# Side-chain changes in a minibinder against peptidyl-tRNA hydrolase

The target is peptidyl-tRNA hydrolase: MKQVIVVRSDLEMSKGKIAAQVAHASVIAAFEAYYNHREWFNEWWNSGQKKIVVKVRGEEELVKIYMEAISNGLPASIVRDAGLTELPPGTITAVAIGPAPDDRVDKLTGGLKLL

The starting minibinder: SPINLDYVKRKFEKYVEKFEQDPDPSDQEIKMLELLETLLIDLKVQFDKAKAAGAGPEEASDQNEPTPEVIERLKKKFGEEVVDEFLKQVKEDN

A model of the two together, with the target as the first chain:
């Protein structure tokens, strides 16, 4: 079981901004798993809560990953910036996938580079 | 209990807001955010379990305090220094 958070490298977000977006995406997806995939959540929670952060270069690829996760019945979240920074309001910044079986998450994210 | 779901949720969101404005947080501050995330999820799960077992909102809130076992798991995962700082902040906030 693992959770993978995908962030946009093209936005040039600060270390703090990345940490905030990752935290929000991670929590929302964990709750999606708790409510809709209880057995996956429980295994992940009790086996160390493995979390990996990876990157993509643009919004289009990020949204595609999110939509594929949803269409495959995986727990997922998508996070937008509130517009309180230099980013436009509603800018999509991060997607979390899982917690879910490693092989299921890897089909969507296995080719992406680590942040 | 001073370490309840509402307190941890507020503390988590405060750290998120802090990080939105801080371009280079320390490694210890990042571990604190991760500790708060872990504890938020744990307390929410415990709150929901208590409600499903028939506890009222007030009883469920009293039952969502982190156990000594949870505290020890946090120390193993995030380090005693981060947990001690969290407990210090809880005392200062109350």

All structures and binding effects described here come from predicted complexes, and none has been measured.

## Mutant 1: P23I, D42P, V45W and D48W

Making P23I, D42P, V45W and D48W together in the starting binder is expected to reduce affinity sharply. The model cannot place this mutant reliably, so we have only the old contacts to go on. Binder P23 makes backbone hydrogen bonds to target K15 and G16, V45 rests against target Y34 and F41, and D48 hydrogen-bonds to target Y35.

A proline at 42 could distort helix 2, and the tryptophans could crowd the target's aromatic rings, but no single change can be blamed. The starting design remains the running best.

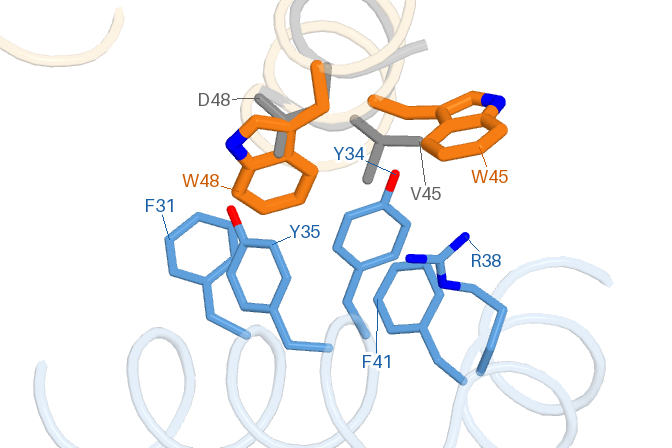
V45W and D48W laid onto the earlier design's pose, with old side chains in gray, new ones in orange, and target F31, Y34, Y35, R38 and F41 in blue. Throughout, dashed lines are the polar contacts of just the one model drawn; the text counts only contacts that most of the models share.

## Mutant 2: F12M

With F12M, in helix 1, the modelled interaction gets weaker. The phenylalanine lies across target A23, H24 and V27, whereas methionine finds no lasting partner. Further along the helix, binder E13 and V16 lose hold of target H24, and E20 loses its hydrogen bond to target Q21.

A new hydrogen bond from binder K77 to the backbone of target G48 does not make up for this. The broad, rigid ring probably helps seat the whole helix, and F12 stays.

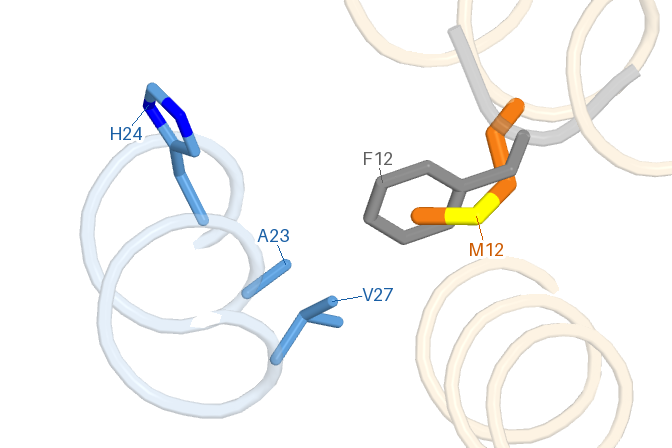
Binder F12M beside target A23, H24 and V27.

## Mutant 3: V16A

V16A, one turn along helix 1, comes out ahead in the prediction. Valine presses against target H24, while alanine only grazes target A20 and H24, so the contacts alone do not explain the gain. Alanine favors a helix more than branched valine does, and it may also ease a tight fit. This mutant becomes the running best.

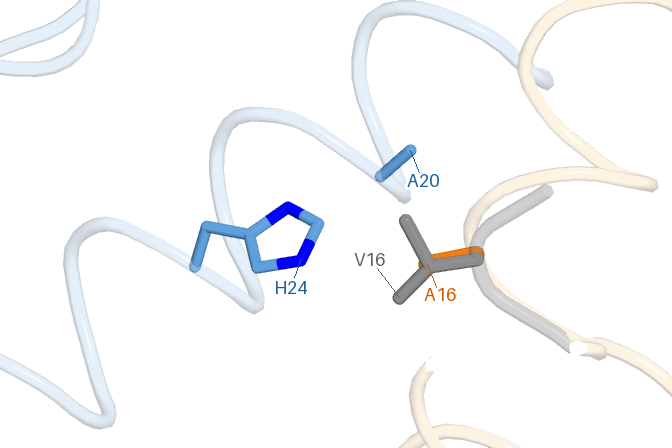
Binder V16A with target A20 and H24.

## Mutant 4: E20T, P23Y, I30E and V45I

When E20T, P23Y, I30E and V45I are added to the V16A design, computed binding goes down steeply, and no trustworthy complex emerges. In the running best, binder E20 forms a salt bridge with target K17 and a hydrogen bond with target Q21. Binder P23 and I30 both meet target K15, and V45 sits against target Y34 and F41.

Removing the proline may loosen the loop after helix 1, and glutamate at 30 puts a charge where a nonpolar contact was. These possibilities cannot be separated, and none of the changes is kept.

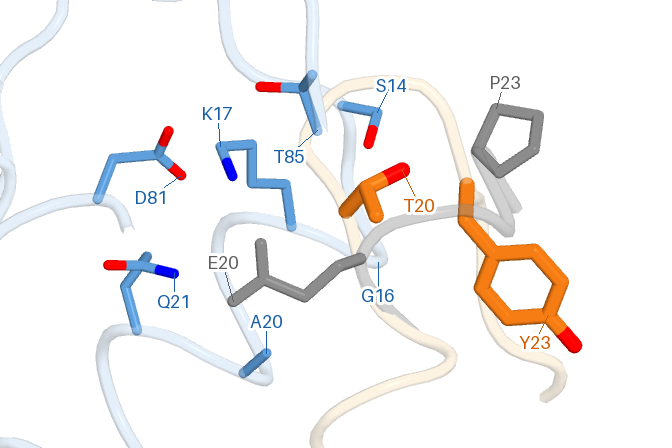
E20T and P23Y laid onto the earlier design's pose, near target G16, K17, A20, Q21 and D81.

## Mutant 5: E37W

E37W, in helix 2, makes the design less likely to bind, by the model. Glutamate hydrogen-bonds to target S26, pairs with target K51 and touches target V27. Tryptophan trades the polar links for contact with target A23, V27 and K51.

Elsewhere, binder I41 reaches target A30, but F12 loses target V27, and both D27 and I30 let go of target K15. The large ring seems to shift the binder at its neighbors' expense, and the change is dropped.

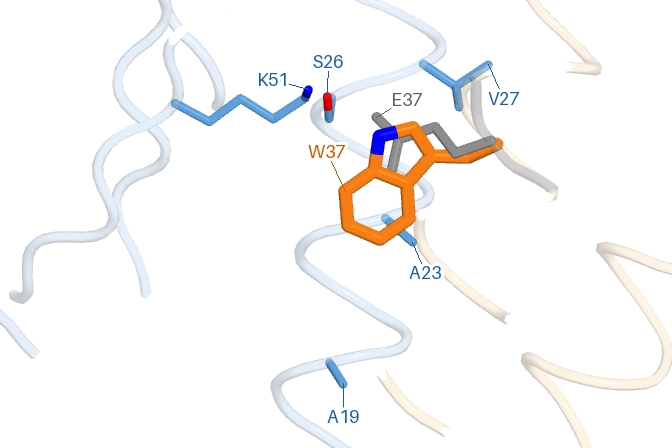
Binder E37W among target A19, A23, S26, V27 and K51.

## Mutant 6: F12Y, F19W, L40V and I41L

The combination of F12Y, F19W, L40V and I41L comes out far behind in the prediction. Each change looks conservative, yet together they leave the model without a dependable binding mode.

In the running best, binder F12 covers target A23, H24 and V27, and I41 nestles among target F31, F41 and W45. Binder F19 lies over target G16 and A19, while L40 only brushes target V27. An added hydroxyl, a larger ring or different branching could each spoil a close fit, and we cannot tell which matters. The V16A design stays in place.

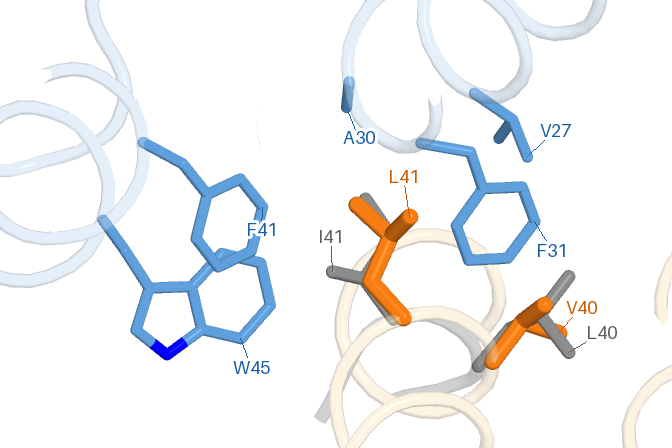
Binder I41L and L40V with target V27, A30, F31, F41 and W45.

## Mutant 7: I30M

I30M, early in helix 2, leaves computed binding about level. Isoleucine leans on target K15, whereas methionine reaches target A19, and binder I41 picks up target A30. This looks like an even exchange of nonpolar contacts, and the running best keeps I30.

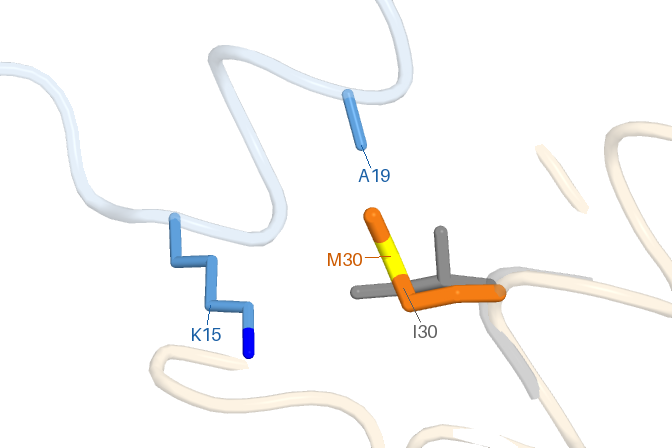
Binder I30M next to target K15 and A19.

## Mutant 8: F19L, K44M, A50G and S61E

Together, F19L, K44M, A50G and S61E are expected to leave affinity much as it is. Binder F19 covers target G16 and A19 and makes a backbone hydrogen bond with target K17, while leucine only skims these residues. Methionine at 44 preserves the lysine's contact with target F31, and binder D48 gains a hydrogen bond to target Y34.

Positions 50 and 61 have no consistent contact before or after. The ring at 19 appears dispensable, unless another change masks its loss. The set is not adopted.

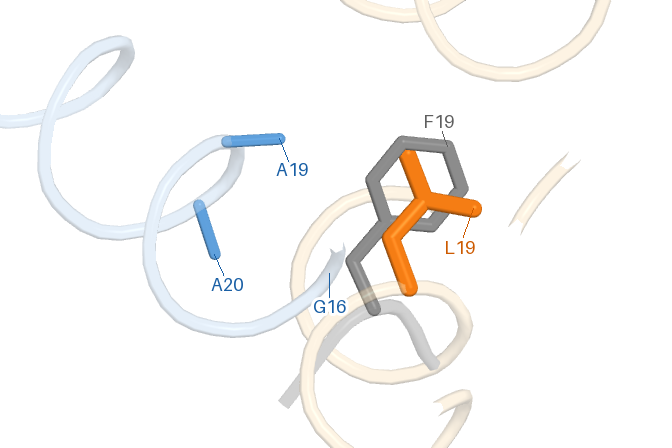
Binder F19L facing target G16, A19 and A20.

## Mutant 9: E13L, F19L, E37A and D42M

With E13L, F19L, E37A and D42M, the modelled interaction gets stronger. Aspartate at 42 hardly reaches target W45, but methionine lies against it, a natural pairing of a flexible nonpolar chain with an indole ring. The other changes lighten contact: L13 gives up the hydrogen bond to target H24, L19 draws back from target G16 and A19, and A37 lacks the polar links to target S26 and K51.

Meanwhile binder I41 gains target A30, L33 loses target A19, and K77 moves its hydrogen bond from target Q49 to the backbone of G48. Better coverage of target W45 and a lower cost of stripping water from acidic groups are both plausible explanations, though neither is isolated here. All four changes join V16A in the running best.

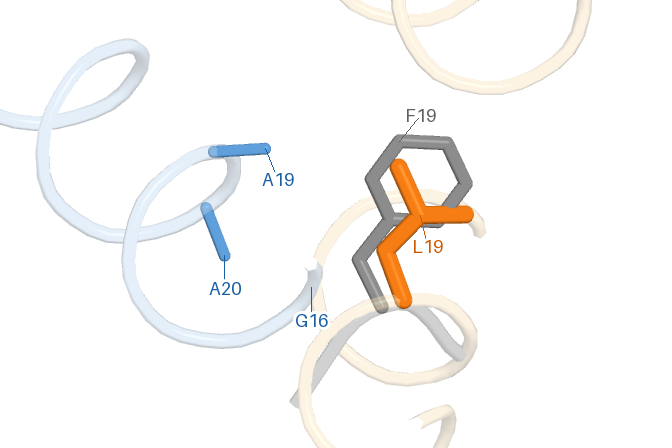
The F19L change in this mutant, with target G16, A19 and A20.

## Mutant 10: V70F

V70F, in helix 4, comes out even with the new running best in the prediction. Valine has no regular contact with the target, while phenylalanine reaches target W45. Binder T38 and M42 already cover that ring, so another partner may add little. V70 is retained.

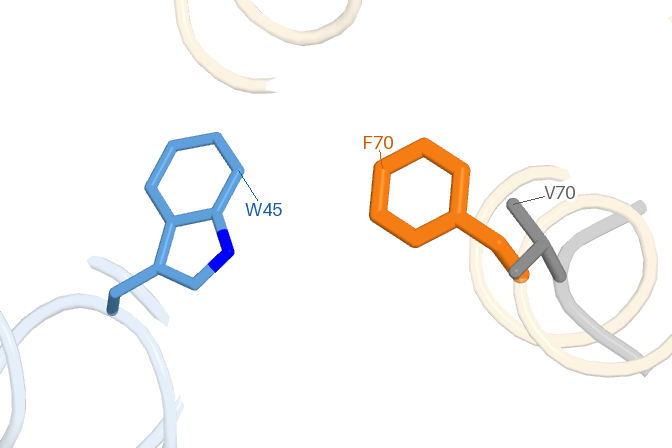
Binder V70F and target W45.

## Mutant 11: L13E

L13E restores the starting residue, and computed binding hardly moves. The glutamate recovers its hydrogen bond to target H24, which leucine only brushes. That bond may just repay the cost of taking the carboxylate out of water.

This reversal suggests that E13L contributes little to the predicted gain of mutant 9. The running best keeps L13.

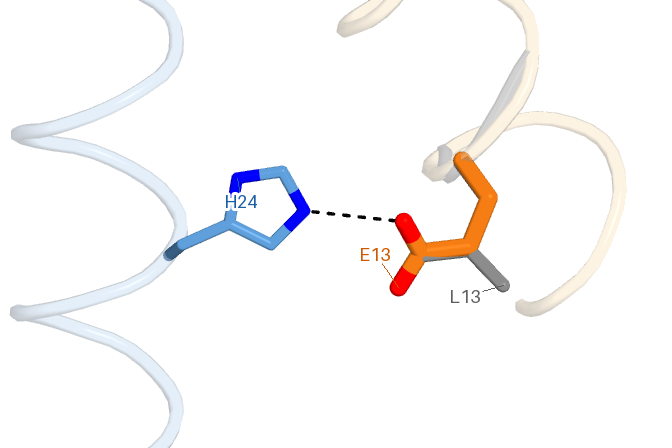
Binder L13E alongside target H24.

## Mutant 12: K44M

With K44M alone, the design is about as likely to bind, by the model. Both side chains lie against target F31, and binder D48 again gains a hydrogen bond to target Y34. The lysine probably meets the ring through its hydrocarbon stem, which methionine can mimic without the charge. The change is not carried forward.

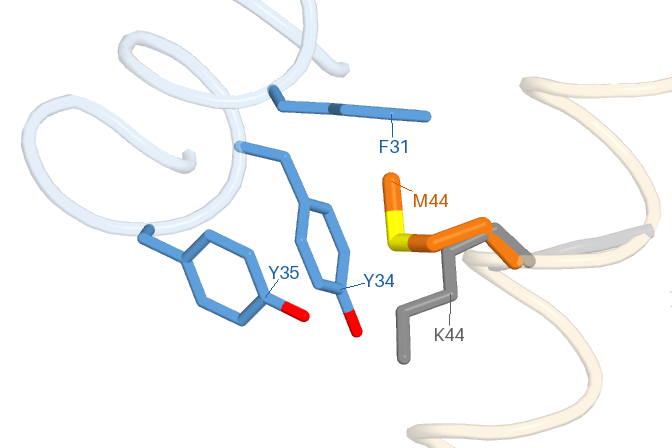
Binder K44M near target F31, Y34 and Y35.

## Mutant 13: L33M

The modelled interaction holds steady with L33M, in helix 2. Either residue sits against target A23. Binder L19 gains contact with target G16 and L40 with target V27, while P23 loses its backbone hydrogen bond to target K15. These small adjustments appear to cancel, and L33 stays.

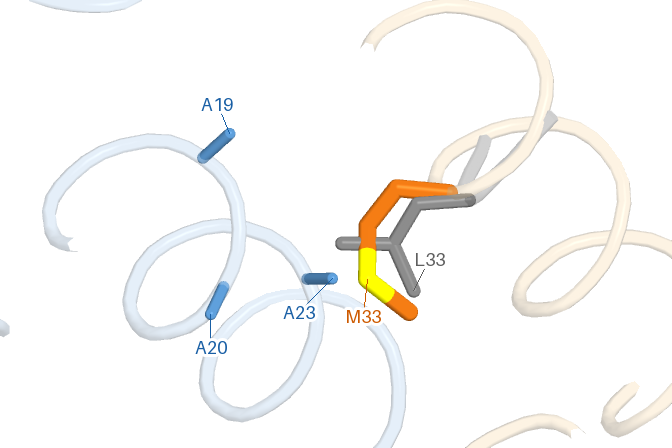
Binder L33M opposite target A19, A20 and A23.

## Mutant 14: L19V, E20A, M42Y and E65G

L19V, E20A, M42Y and E65G together make no clear difference to predicted affinity. Alanine at 20 still touches target K17, but the salt bridge is gone, as is the hydrogen bond to target Q21. It also removes a negative charge near target D81, which may offset those losses.

Valine at 19 meets target G16, tyrosine at 42 takes over the contact with target W45, and position 65 stays out of the interface. Binder A16 and L33 also settle against target H24 and A19, respectively. The polar links of binder E20 seem replaceable in this company, but the running best is unchanged.

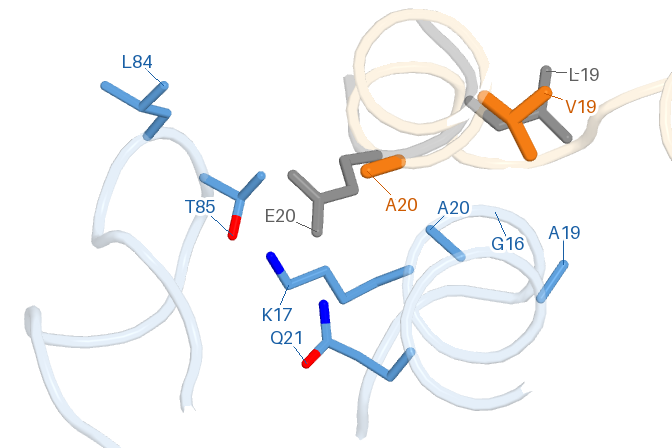
Binder E20A and L19V with target G16, K17, A19, A20, Q21, L84 and T85.

## Mutant 15: I30L

I30L comes out neither ahead nor behind in the prediction. Isoleucine fits against target K15 and A19, whereas leucine only grazes them, and binder D27 loses its salt bridge to target K15. In return, binder L33 reaches target A19 and E34 pairs with target K51, which may balance the losses. I30 is kept.

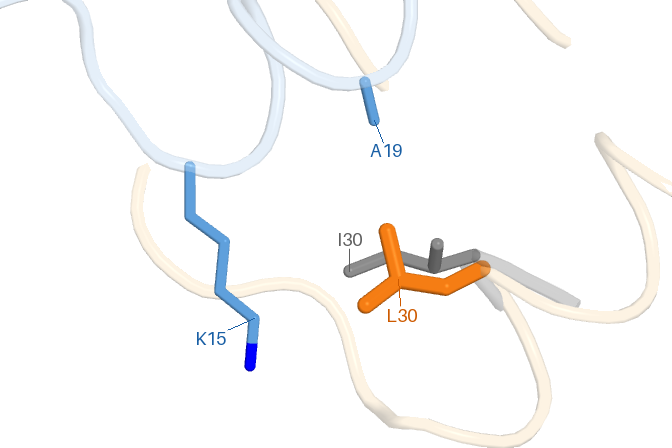
Binder I30L beside target K15 and A19.

## Mutant 16: P2N

P2N, in the loop at the binder's amino terminus, leaves computed binding essentially unchanged. Neither proline nor asparagine makes lasting contact with the target, which fits the lack of effect. The change is not taken up.

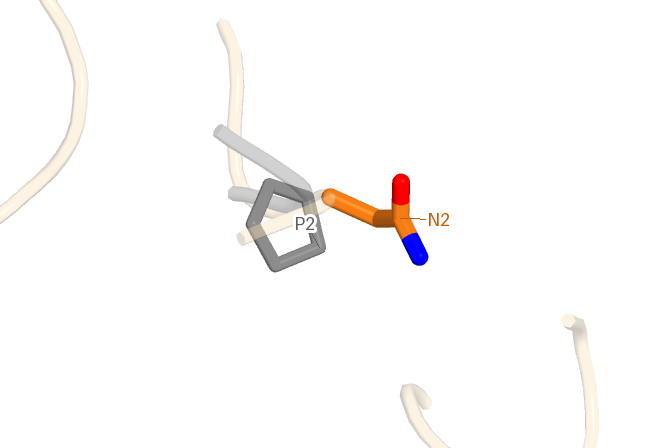
Binder P2N, with no target residue close enough to be drawn.

## The resulting design

The best design overall is mutant 9, which carries E13L, V16A, F19L, E37A and D42M. It is expected to bind more strongly than the starting design, and its interface is predicted with confidence.

Its sequence is: SPINLDYVKRKFLKYAEKLEQDPDPSDQEIKMLELLATLLIMLKVQFDKAKAAGAGPEEASDQNEPTPEVIERLKKKFGEEVVDEFLKQVKEDN

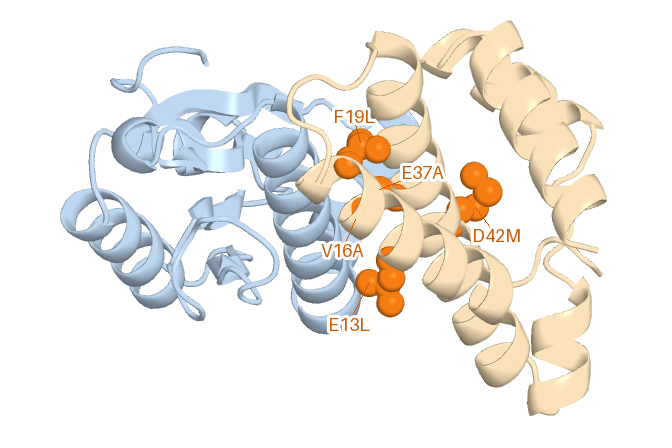
The whole final complex, with the target in pale blue, the binder in pale orange and the side chains that differ from the start as orange spheres.

## What this target wants from a binder

The predictions favor a largely nonpolar face built from helices 1 and 2. On helix 1, phenylalanine at 12 covers target A23, H24 and V27, and methionine does not replace it. Alanine is preferred to valine at 16, while 13 accepts leucine or glutamate and 19 does not appear to need a ring.

On helix 2, binder I41 sits among target V27, A30, F31, F41 and W45, with binder T38, M42, K44 and V45 around it and D48 hydrogen-bonding to target Y35. The favored design pairs a small residue at 37 with a nonpolar one at 42, although neither change is tested alone. Positions 30, 33 and 44 suit side chains with a fair length of hydrocarbon, and each tolerates methionine.

Between these helices, the binder's loop offers backbone hydrogen bonds to target K15 and G16, and the acidic D24 and D27 pair with target K15. Binder E20 pairs with target K17, though this link seems less essential.

The predictions argue against tryptophan at 37 and against losing the ring at 12. They also suggest caution with combined changes that replace binder P23, put proline in helix 2 or reshape positions 12 and 41 together, although the individual culprits are unknown. Overall, a comfortable fit of the helices appears to count for more in the model than an extra hydrogen bond or an added contact at the edge.